# Shaping a minibinder to a PssE/Cps14G family glycosyltransferase

This site confronts a binder with two kinds of chemistry. Aliphatic and aromatic side chains, which favor burial, lie beside lysines and glutamates, which resist giving up water. The target is a PssE/Cps14G family polysaccharide biosynthesis glycosyltransferase from Bacteroidota, possibly a single domain of it, and the binder is a 64-residue helical miniprotein. Every structure and binding effect described here is computed, not measured.

Target sequence: MILVLLGTFPTQFERPLVAIDSLCREGIIREKVIVQNGFTEFPSQYLSYKPFLPVEELDQLYKEARIIISHAGSGSLLKGLKMGKKIIAIPRMPKYGEVVDEHQMEILSEFEKENYLLGWRESDDLKELLLRINKFEPQPFVSKKQNIIDFLDSYINAL

Starting binder: NSAELREELREFFYIMSLFARAEQAIADQRRRGENPDPAIVAKIAEFKRQALIHYGSVLEEAAQ

Folding the sequences together gives this model.
């Protein structure tokens, strides 16, 4: 099953759905696709929409997912990374009216640097990303929290 | 779950308090006419950006 996460922002974010629906129609995606679409509306006979999910149902879908396609919200990405999931991340962008700032582009860039996931940017083809993600070996998620604490404690204590 | 959220917020505020102490130490060095190590200043700034990204979802959830 493919889990698609658009987040709960009140703006439309149909760009990933257009591409996913097209690949379903072409027979390239043949598995069940479940979409947490929030406020986004996009008619499709191939996509199973669940606008808002209770935490426990969402957790179960994360566990069942073979691939996660997600907006670049840090919460959605971190949850999948902590479970060792293969993730394709597409940022909401101001130029499409999907968000007001560049925050998701920054999140995507940081997570890409760590080799945690594959980015889906404007020049990327989803079909090729789906082929790449099958062979992609994400770096295990390692929280930087303790590294940050250790560094700051060492600096402060050496004063 | 509210217990988990509360613990994550405590962690966030603890880490931010460490940043505040480190940044104050840099400011104190400058007031004394000393030059803080540029590598240390850069690393503190980078780690602060990473912390704010990591805790972004916690802060959004707490605001709801």
């Amino acid at each position: 099953m493919i889990l698609v996460l658009l987040g709960t922002f009140p703006t439309q974010f149909e760009r990933p759905l257009v591409a996913i629906d097209s690949l379903c129609r072409e027979g390239i995606i043949r598995e069940k696709v479940i979409v947490q679409n929030g406020f986004t509306e996009f008619p499709s006979q191939y996509l199973s929409y669940k606008p808002f999910l209770p935490v426990e149902e969402l957790d179960q879908l994360y566990k069942e997912a073979r691939i996660i396609i997600s907006h670049a919200g840090s919460g959605s990405l971190l949850k999948g990374l902590k479970m060792g999931k293969k993730i394709i991340a597409i940022p909401r962008m101001p130029k499409y009216g999907e968000v007001v700032d560049e925050h998701q582009m920054e999140i995507l860039s940081e997570f890409e640097k760590e080799n945690y996931l594959l980015g889906w940017r404007e020049s990327d083809d989803l079909k090729e990303l789906l082929l790449r993600i099958n062979k992609f070996e994400p770096q295990p998620f390692v929280s930087k929290k303790q590294n940050i604490i250790d560094f700051l404690d060492s600096y402060i204590n050496a004063l | 779950n509210s217990a988990e959220l509360r613990e994550e917020l405590r962690e966030f505020f603890y880490i931010m308090s460490l940043f505040a102490r480190a940044e104050q130490a840099i400011a104190d060095q400058r007031r004394r006419g000393e030059n803080p190590d540029p590598a240390i200043v850069a690393k503190i700034a980078e780690f602060k950006r990473q912390a704010l990204i990591h805790y972004g979802s916690v802060l959004e959830e707490a605001a709801q």

Both binder helices begin against the target's C-terminal stretch, from Lys145 to Leu159, while helix 2 also reaches target Ser74 and Glu110. Each variant is made from, and compared with, the best design so far, called the parent. All swaps are in the binder.

## 1. I15W/R21I

For this binder, I15W/R21I is predicted to hinder binding. In the parent's helix 1, Ile15 rests against target Lys145 and Ile149, and Arg21 against target Ile156. The variant has no reliably modelled binding position. Tryptophan's bulk may be hard to accommodate, but this variant cannot separate the two swaps. Neither is kept.

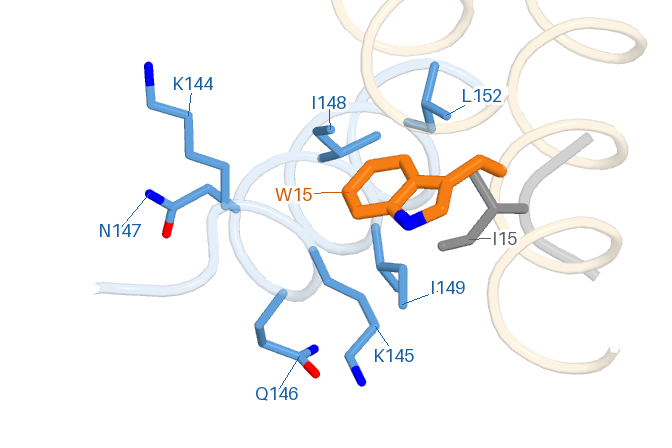
I15W, with the variant laid onto the parent's pose near target Lys145 and Ile149, showing the old side chain in gray, the new in orange and target residues in blue. Each close-up shows one of several predicted models, with close polar atoms joined by dashes; a bond that most other predictions lack is treated as absent in the text.

## 2. K43F

With K43F, predicted binding deteriorates relative to the parent. Lys43, in helix 2, lies against the ring of target Phe151. Another aromatic ring might seem a natural partner, yet no dependable pose emerges. A flexible chain with a water-loving tip may suit this spot better, although no new contacts are available to confirm it. Lys43 stays.

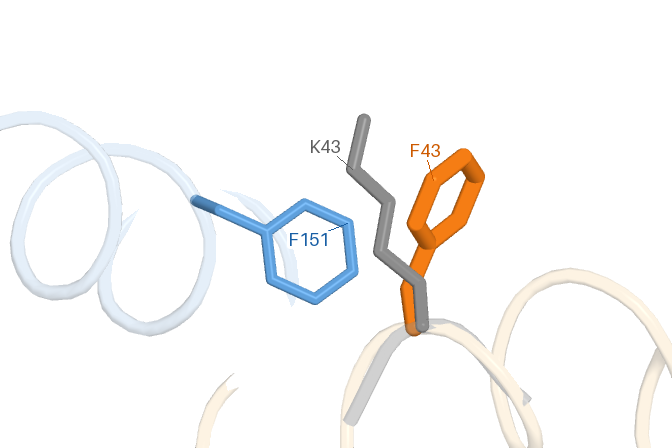
K43F beside target Phe151, with the variant laid onto the parent's pose.

## 3. R21L

Following R21L, the binder is expected to hold the target about as tightly as the parent does. Leucine takes over the contact that this helix 1 arginine makes with target Ile156, suggesting that the contact needs only a hydrocarbon segment. The parent is unchanged.

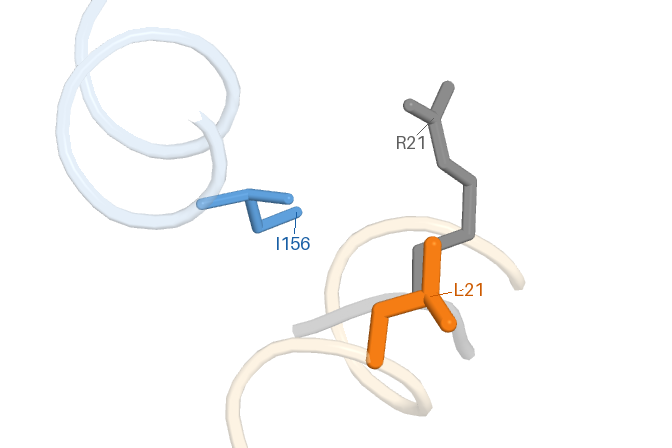
R21L next to target Ile156.

## 4. I40R

The I40R variant is predicted to bind more weakly than the parent. Ile40, in helix 2, sits against target Phe151 and Tyr155, and with arginine the complex cannot be modelled with confidence. A long, charged chain is probably a poor substitute for compact hydrocarbon between these rings. Ile40 is retained.

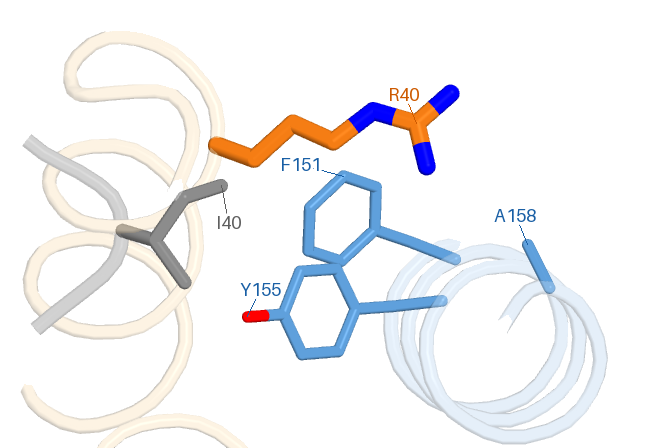
I40R near target Phe151, Tyr155 and Ala158.

## 5. A22L/I44T

The A22L/I44T pair is binding-neutral in the prediction. In helix 1, Leu22 keeps alanine's contact with target Tyr155 and adds Phe151. In helix 2, Thr44 only grazes Phe151, whereas isoleucine meets both rings. One helix may be filling space that the other vacates. Target Lys145 also changes its salt-bridge partner from binder Glu11 to Glu8. The pair is not adopted.

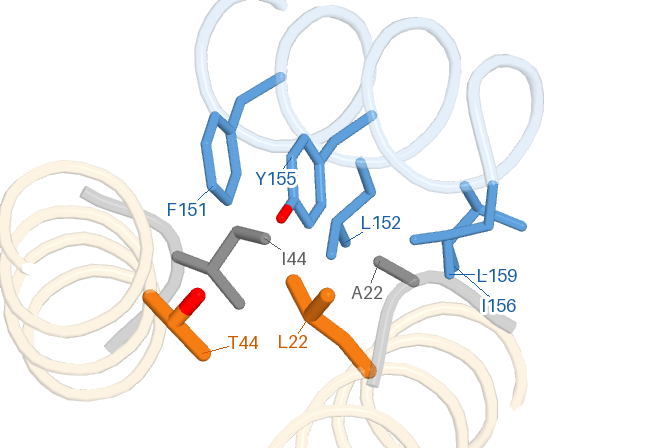
A22L/I44T around target Phe151 and Tyr155.

## 6. F19I/I26Y

Modelled binding declines with F19I/I26Y. In the parent's helix 1, Phe19 covers target Ile148 and Leu152, while Ile26 just brushes target Tyr155. The variant finds no trustworthy placement. Shrinking the ring could leave a hydrophobic gap, but the bulkier Tyr26 could also be responsible. Both swaps are dropped.

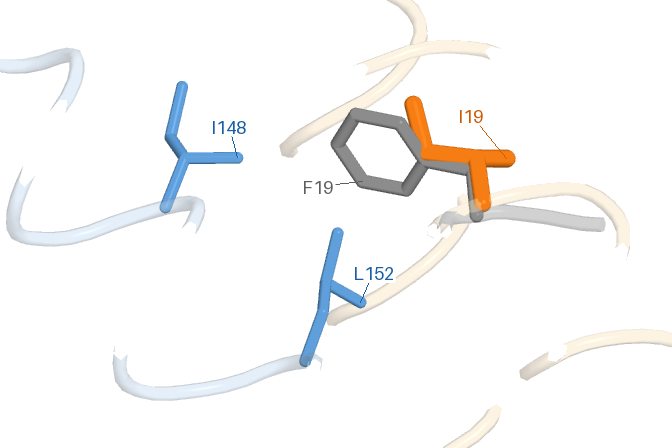
F19I near target Ile148 and Leu152.

## 7. A51F

After A51F, the binder is predicted to grip the target far more tightly. Ala51, in helix 2, hardly reaches target Ile148, whereas phenylalanine settles against it, apparently filling vacant hydrophobic space. Nearby, binder Ile53 gains target Glu106, His54 meets Phe111, and Tyr55 hydrogen-bonds to Ser143. The ring thus seems to help seat this whole stretch of helix. This variant becomes the parent.

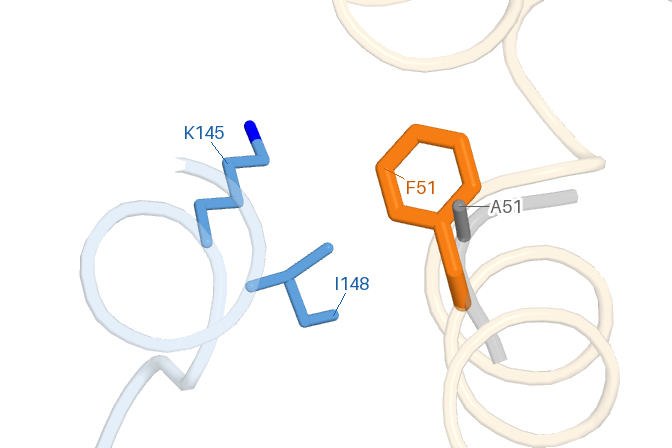
A51F beside target Lys145 and Ile148.

## 8. Y55D

Set against the new parent, the Y55D variant is computed to bind more tightly. Tyr55, in helix 2, touches target Leu78 and Lys145 and hydrogen-bonds to Ser143. Aspartate gives up Leu78 and Ser143 but forms a salt bridge with Lys145. Charge complementarity plausibly outweighs the lost ring, and binder Ala25 also gains contact with target Tyr155. Asp55 is carried forward.

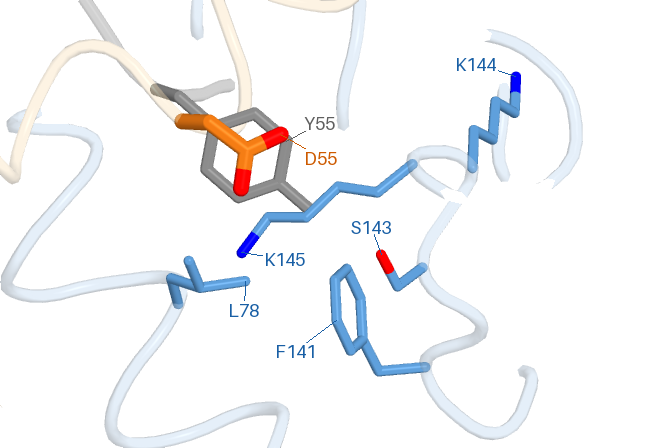
Y55D among target Leu78, Ser143 and Lys145.

## 9. F47L/H54F

For this binder, F47L/H54F is predicted to help binding greatly. Both positions lie in helix 2. His54 touches target Phe111 and hydrogen-bonds to Glu114, while phenylalanine trades that bond for broader contact with Glu110, Phe111 and Tyr116. Leu47 keeps target Phe151 but relinquishes Ile148, and binder Phe51 now also meets target Lys145.

A nonpolar ring probably suits the aromatic patch, and the smaller leucine may give Phe51 room. Neither swap is tested alone, so the credit is shared. Both enter the parent.

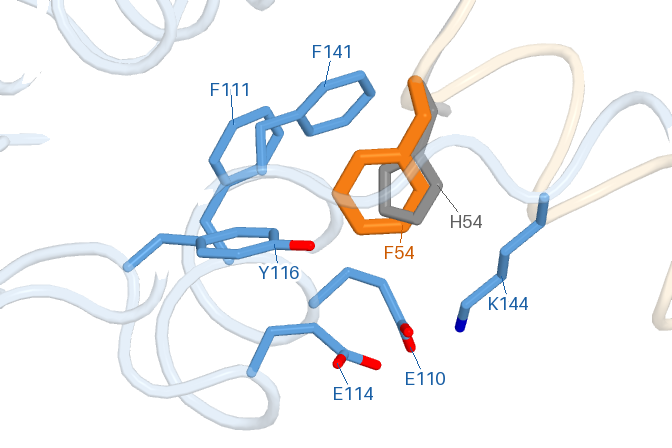
H54F near target Glu110, Phe111, Glu114 and Tyr116.

## 10. L18V/S57Q

Predicted binding falls below the parent's with L18V/S57Q. Leu18, in helix 1, spans target Ile149, Leu152 and Ile156, but the shorter valine reaches only Leu152. Gln57, in helix 2, adds target Gly75 to serine's contact with Ser74. Binder Ile26 and Gln29 gain target Tyr155, while Phe51 loses Lys145. Reduced reach at position 18 is a plausible cause, though not an isolated one. The parent stands.

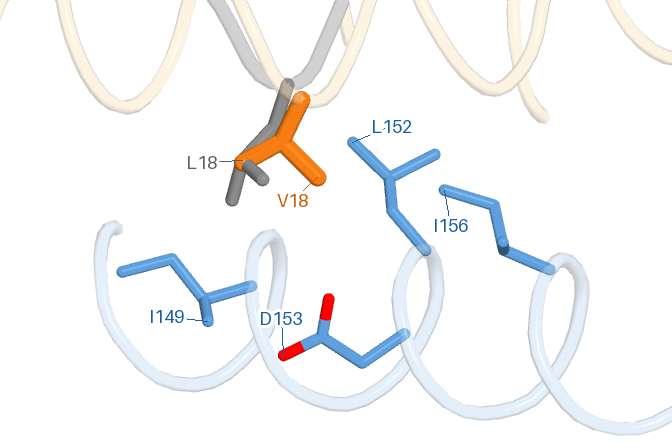
L18V near target Ile149, Leu152 and Ile156.

## 11. L18V/F54L

Following L18V/F54L, the binder is expected to hold the target far less tightly. Val18 again retains only target Leu152. Leu54 keeps target Phe111 but loses Glu110 and Tyr116, and binder Ile53 forfeits its backbone hydrogen bond to target Ser74. The drop exceeds that of the preceding variant, which also has Val18, suggesting that the ring at position 54 matters. Neither swap is kept.

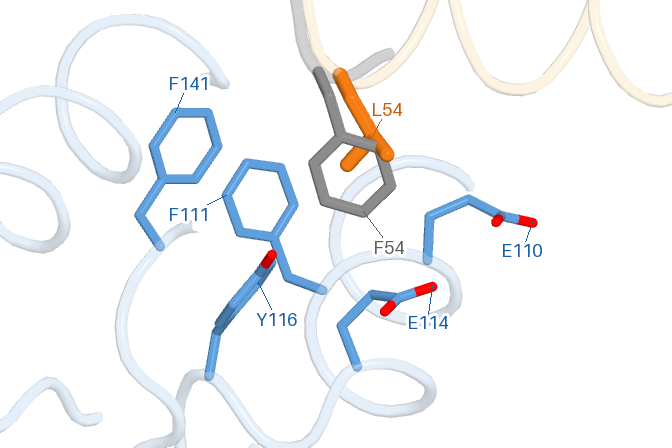
F54L near target Glu110, Phe111 and Tyr116.

## 12. Q29S/I44F

The Q29S/I44F variant is predicted to be a weaker binder than the parent. In helix 1, serine loses glutamine's glancing contact with target Tyr155. In helix 2, Phe44 reaches target Phe151 and Leu152 as well as the Tyr155 that isoleucine touches. The weakening despite this extra packing is not clearly explained, although binder Phe51 does lose target Lys145. The pair is discarded.

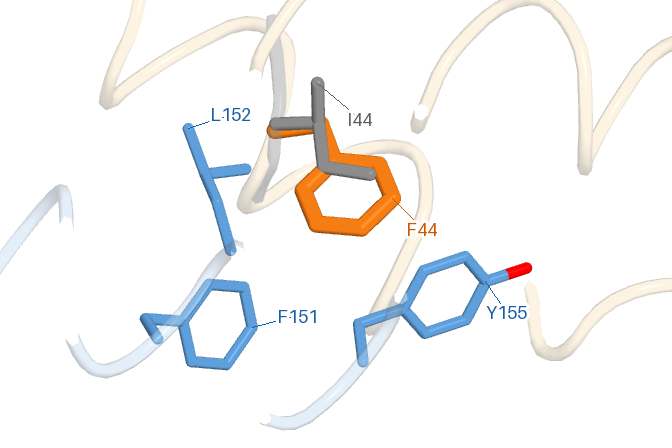
I44F among target Phe151, Leu152 and Tyr155.

## 13. Q50D

By prediction, Q50D hinders binding. Gln50, in helix 2, only skims target Glu110, and aspartate puts a negative charge close to that carboxylate. Repulsion is the likely cost, even though binder Glu46 and Arg49 are no longer near like charges on the target. Gln50 remains.

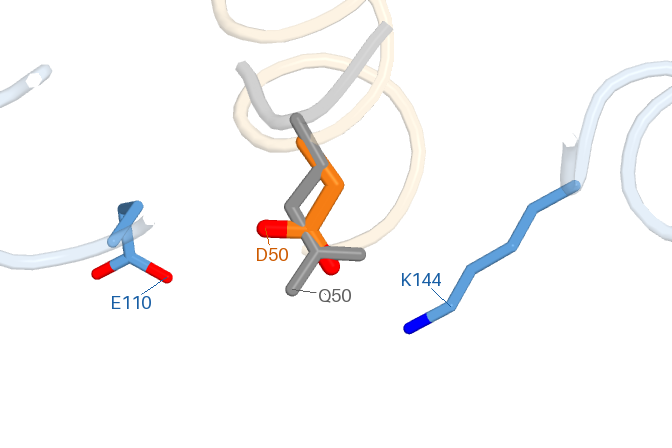
Q50D near target Glu110 and Lys144.

## 14. R49M

With R49M, modelled binding holds roughly steady. Arg49, in helix 2, forms salt bridges with target Glu106 and Glu110 but also lies near the positive Lys113. Methionine sheds both attraction and repulsion and rests against Glu110, to which binder Gln50 now hydrogen-bonds. These changes may roughly cancel. The parent keeps arginine.

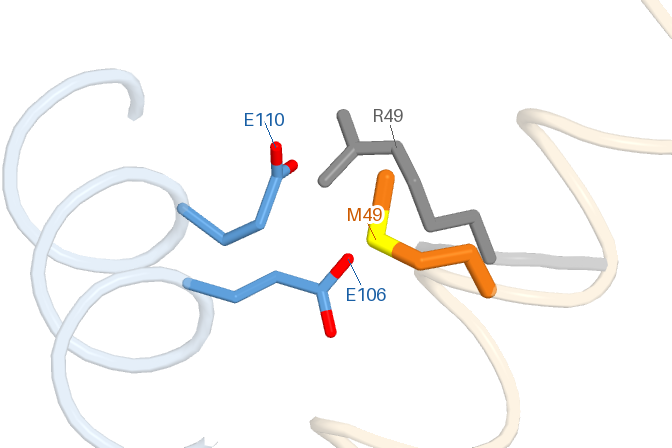
R49M beside target Glu106 and Glu110.

## 15. I15W

Following I15W alone, the binder is predicted to bind far less tightly. Like isoleucine, tryptophan touches target Lys145 and Ile149 from helix 1, but its neighbors lose their packing: binder Glu11 against Lys145, Tyr14 against Ile149, and Phe51 against Ile148. The large indole appears to wedge the surfaces apart, which could also account for variant 1. Ile15 is retained.

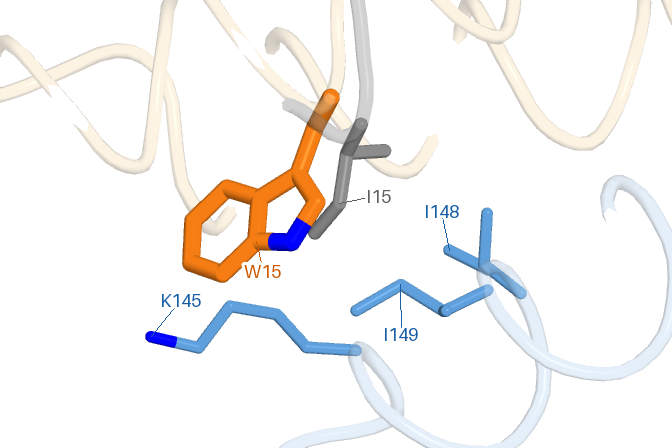
I15W near target Lys145, Ile148 and Ile149.

## 16. L18Q

The L18Q variant and the parent are computed to bind about equally. In helix 1, glutamine loses target Ile149 but keeps Leu152 and Ile156, and both it and binder Tyr14 hydrogen-bond to target Asp153. Unlike valine, glutamine has the length to reach Ile156, and the polar bonds may repay the lost packing. Leu18 stays.

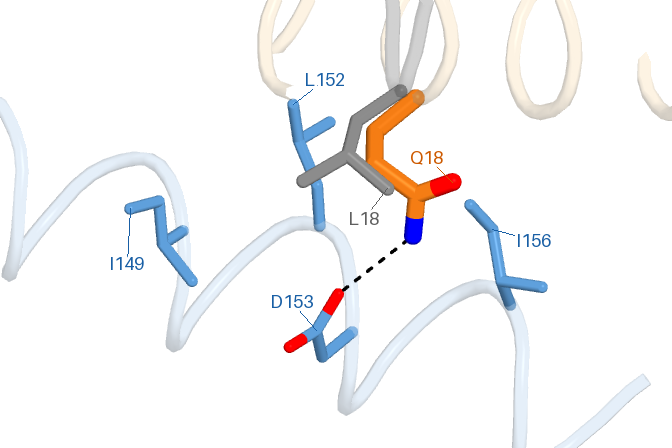
L18Q among target Ile149, Leu152, Asp153 and Ile156.

## What the target asks of a binder

The best design overall is variant 9, which carries F47L/A51F/H54F/Y55D. It has a confidently modelled interface and is predicted to bind far better than the starting binder.

Final binder: NSAELREELREFFYIMSLFARAEQAIADQRRRGENPDPAIVAKIAELKRQFLIFDGSVLEEAAQ

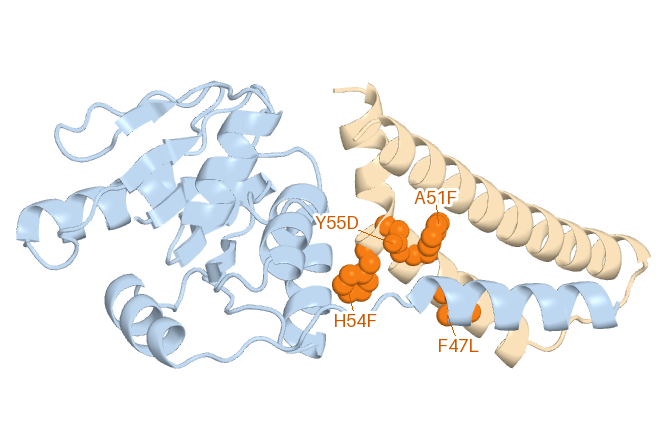
The whole final complex, with the target in pale blue, the binder in pale orange and side chains that differ from the start as orange spheres.

The predictions favor aromatic rings at two points on binder helix 2: Phe51 against target Ile148 and Lys145, and Phe54, introduced together with Leu47, against target Glu110, Phe111 and Tyr116. They also favor aspartate at position 55 beside target Lys145, although its salt bridge does not persist in the final model, where binder Glu11 makes that pairing.

Along the target's C-terminal helix, the predictions favor keeping the existing fit. That means compact hydrocarbon at binder positions 15 and 40, lysine at 43 and, less certainly, phenylalanine at 19. Position 18 appears to need reach, which leucine or glutamine supplies, while positions 21 and 49 accept the uncharged replacements leucine and methionine.

The swaps to avoid, by prediction, are tryptophan at 15, arginine at 40, phenylalanine at 43 and aspartate at 50, next to target Glu110. Valine at 18, phenylalanine at 44 and leucine at 54 are also suspect, though each appears only alongside another swap. Added bulk seems to pay where it fills a gap and to cost where it displaces neighboring contacts.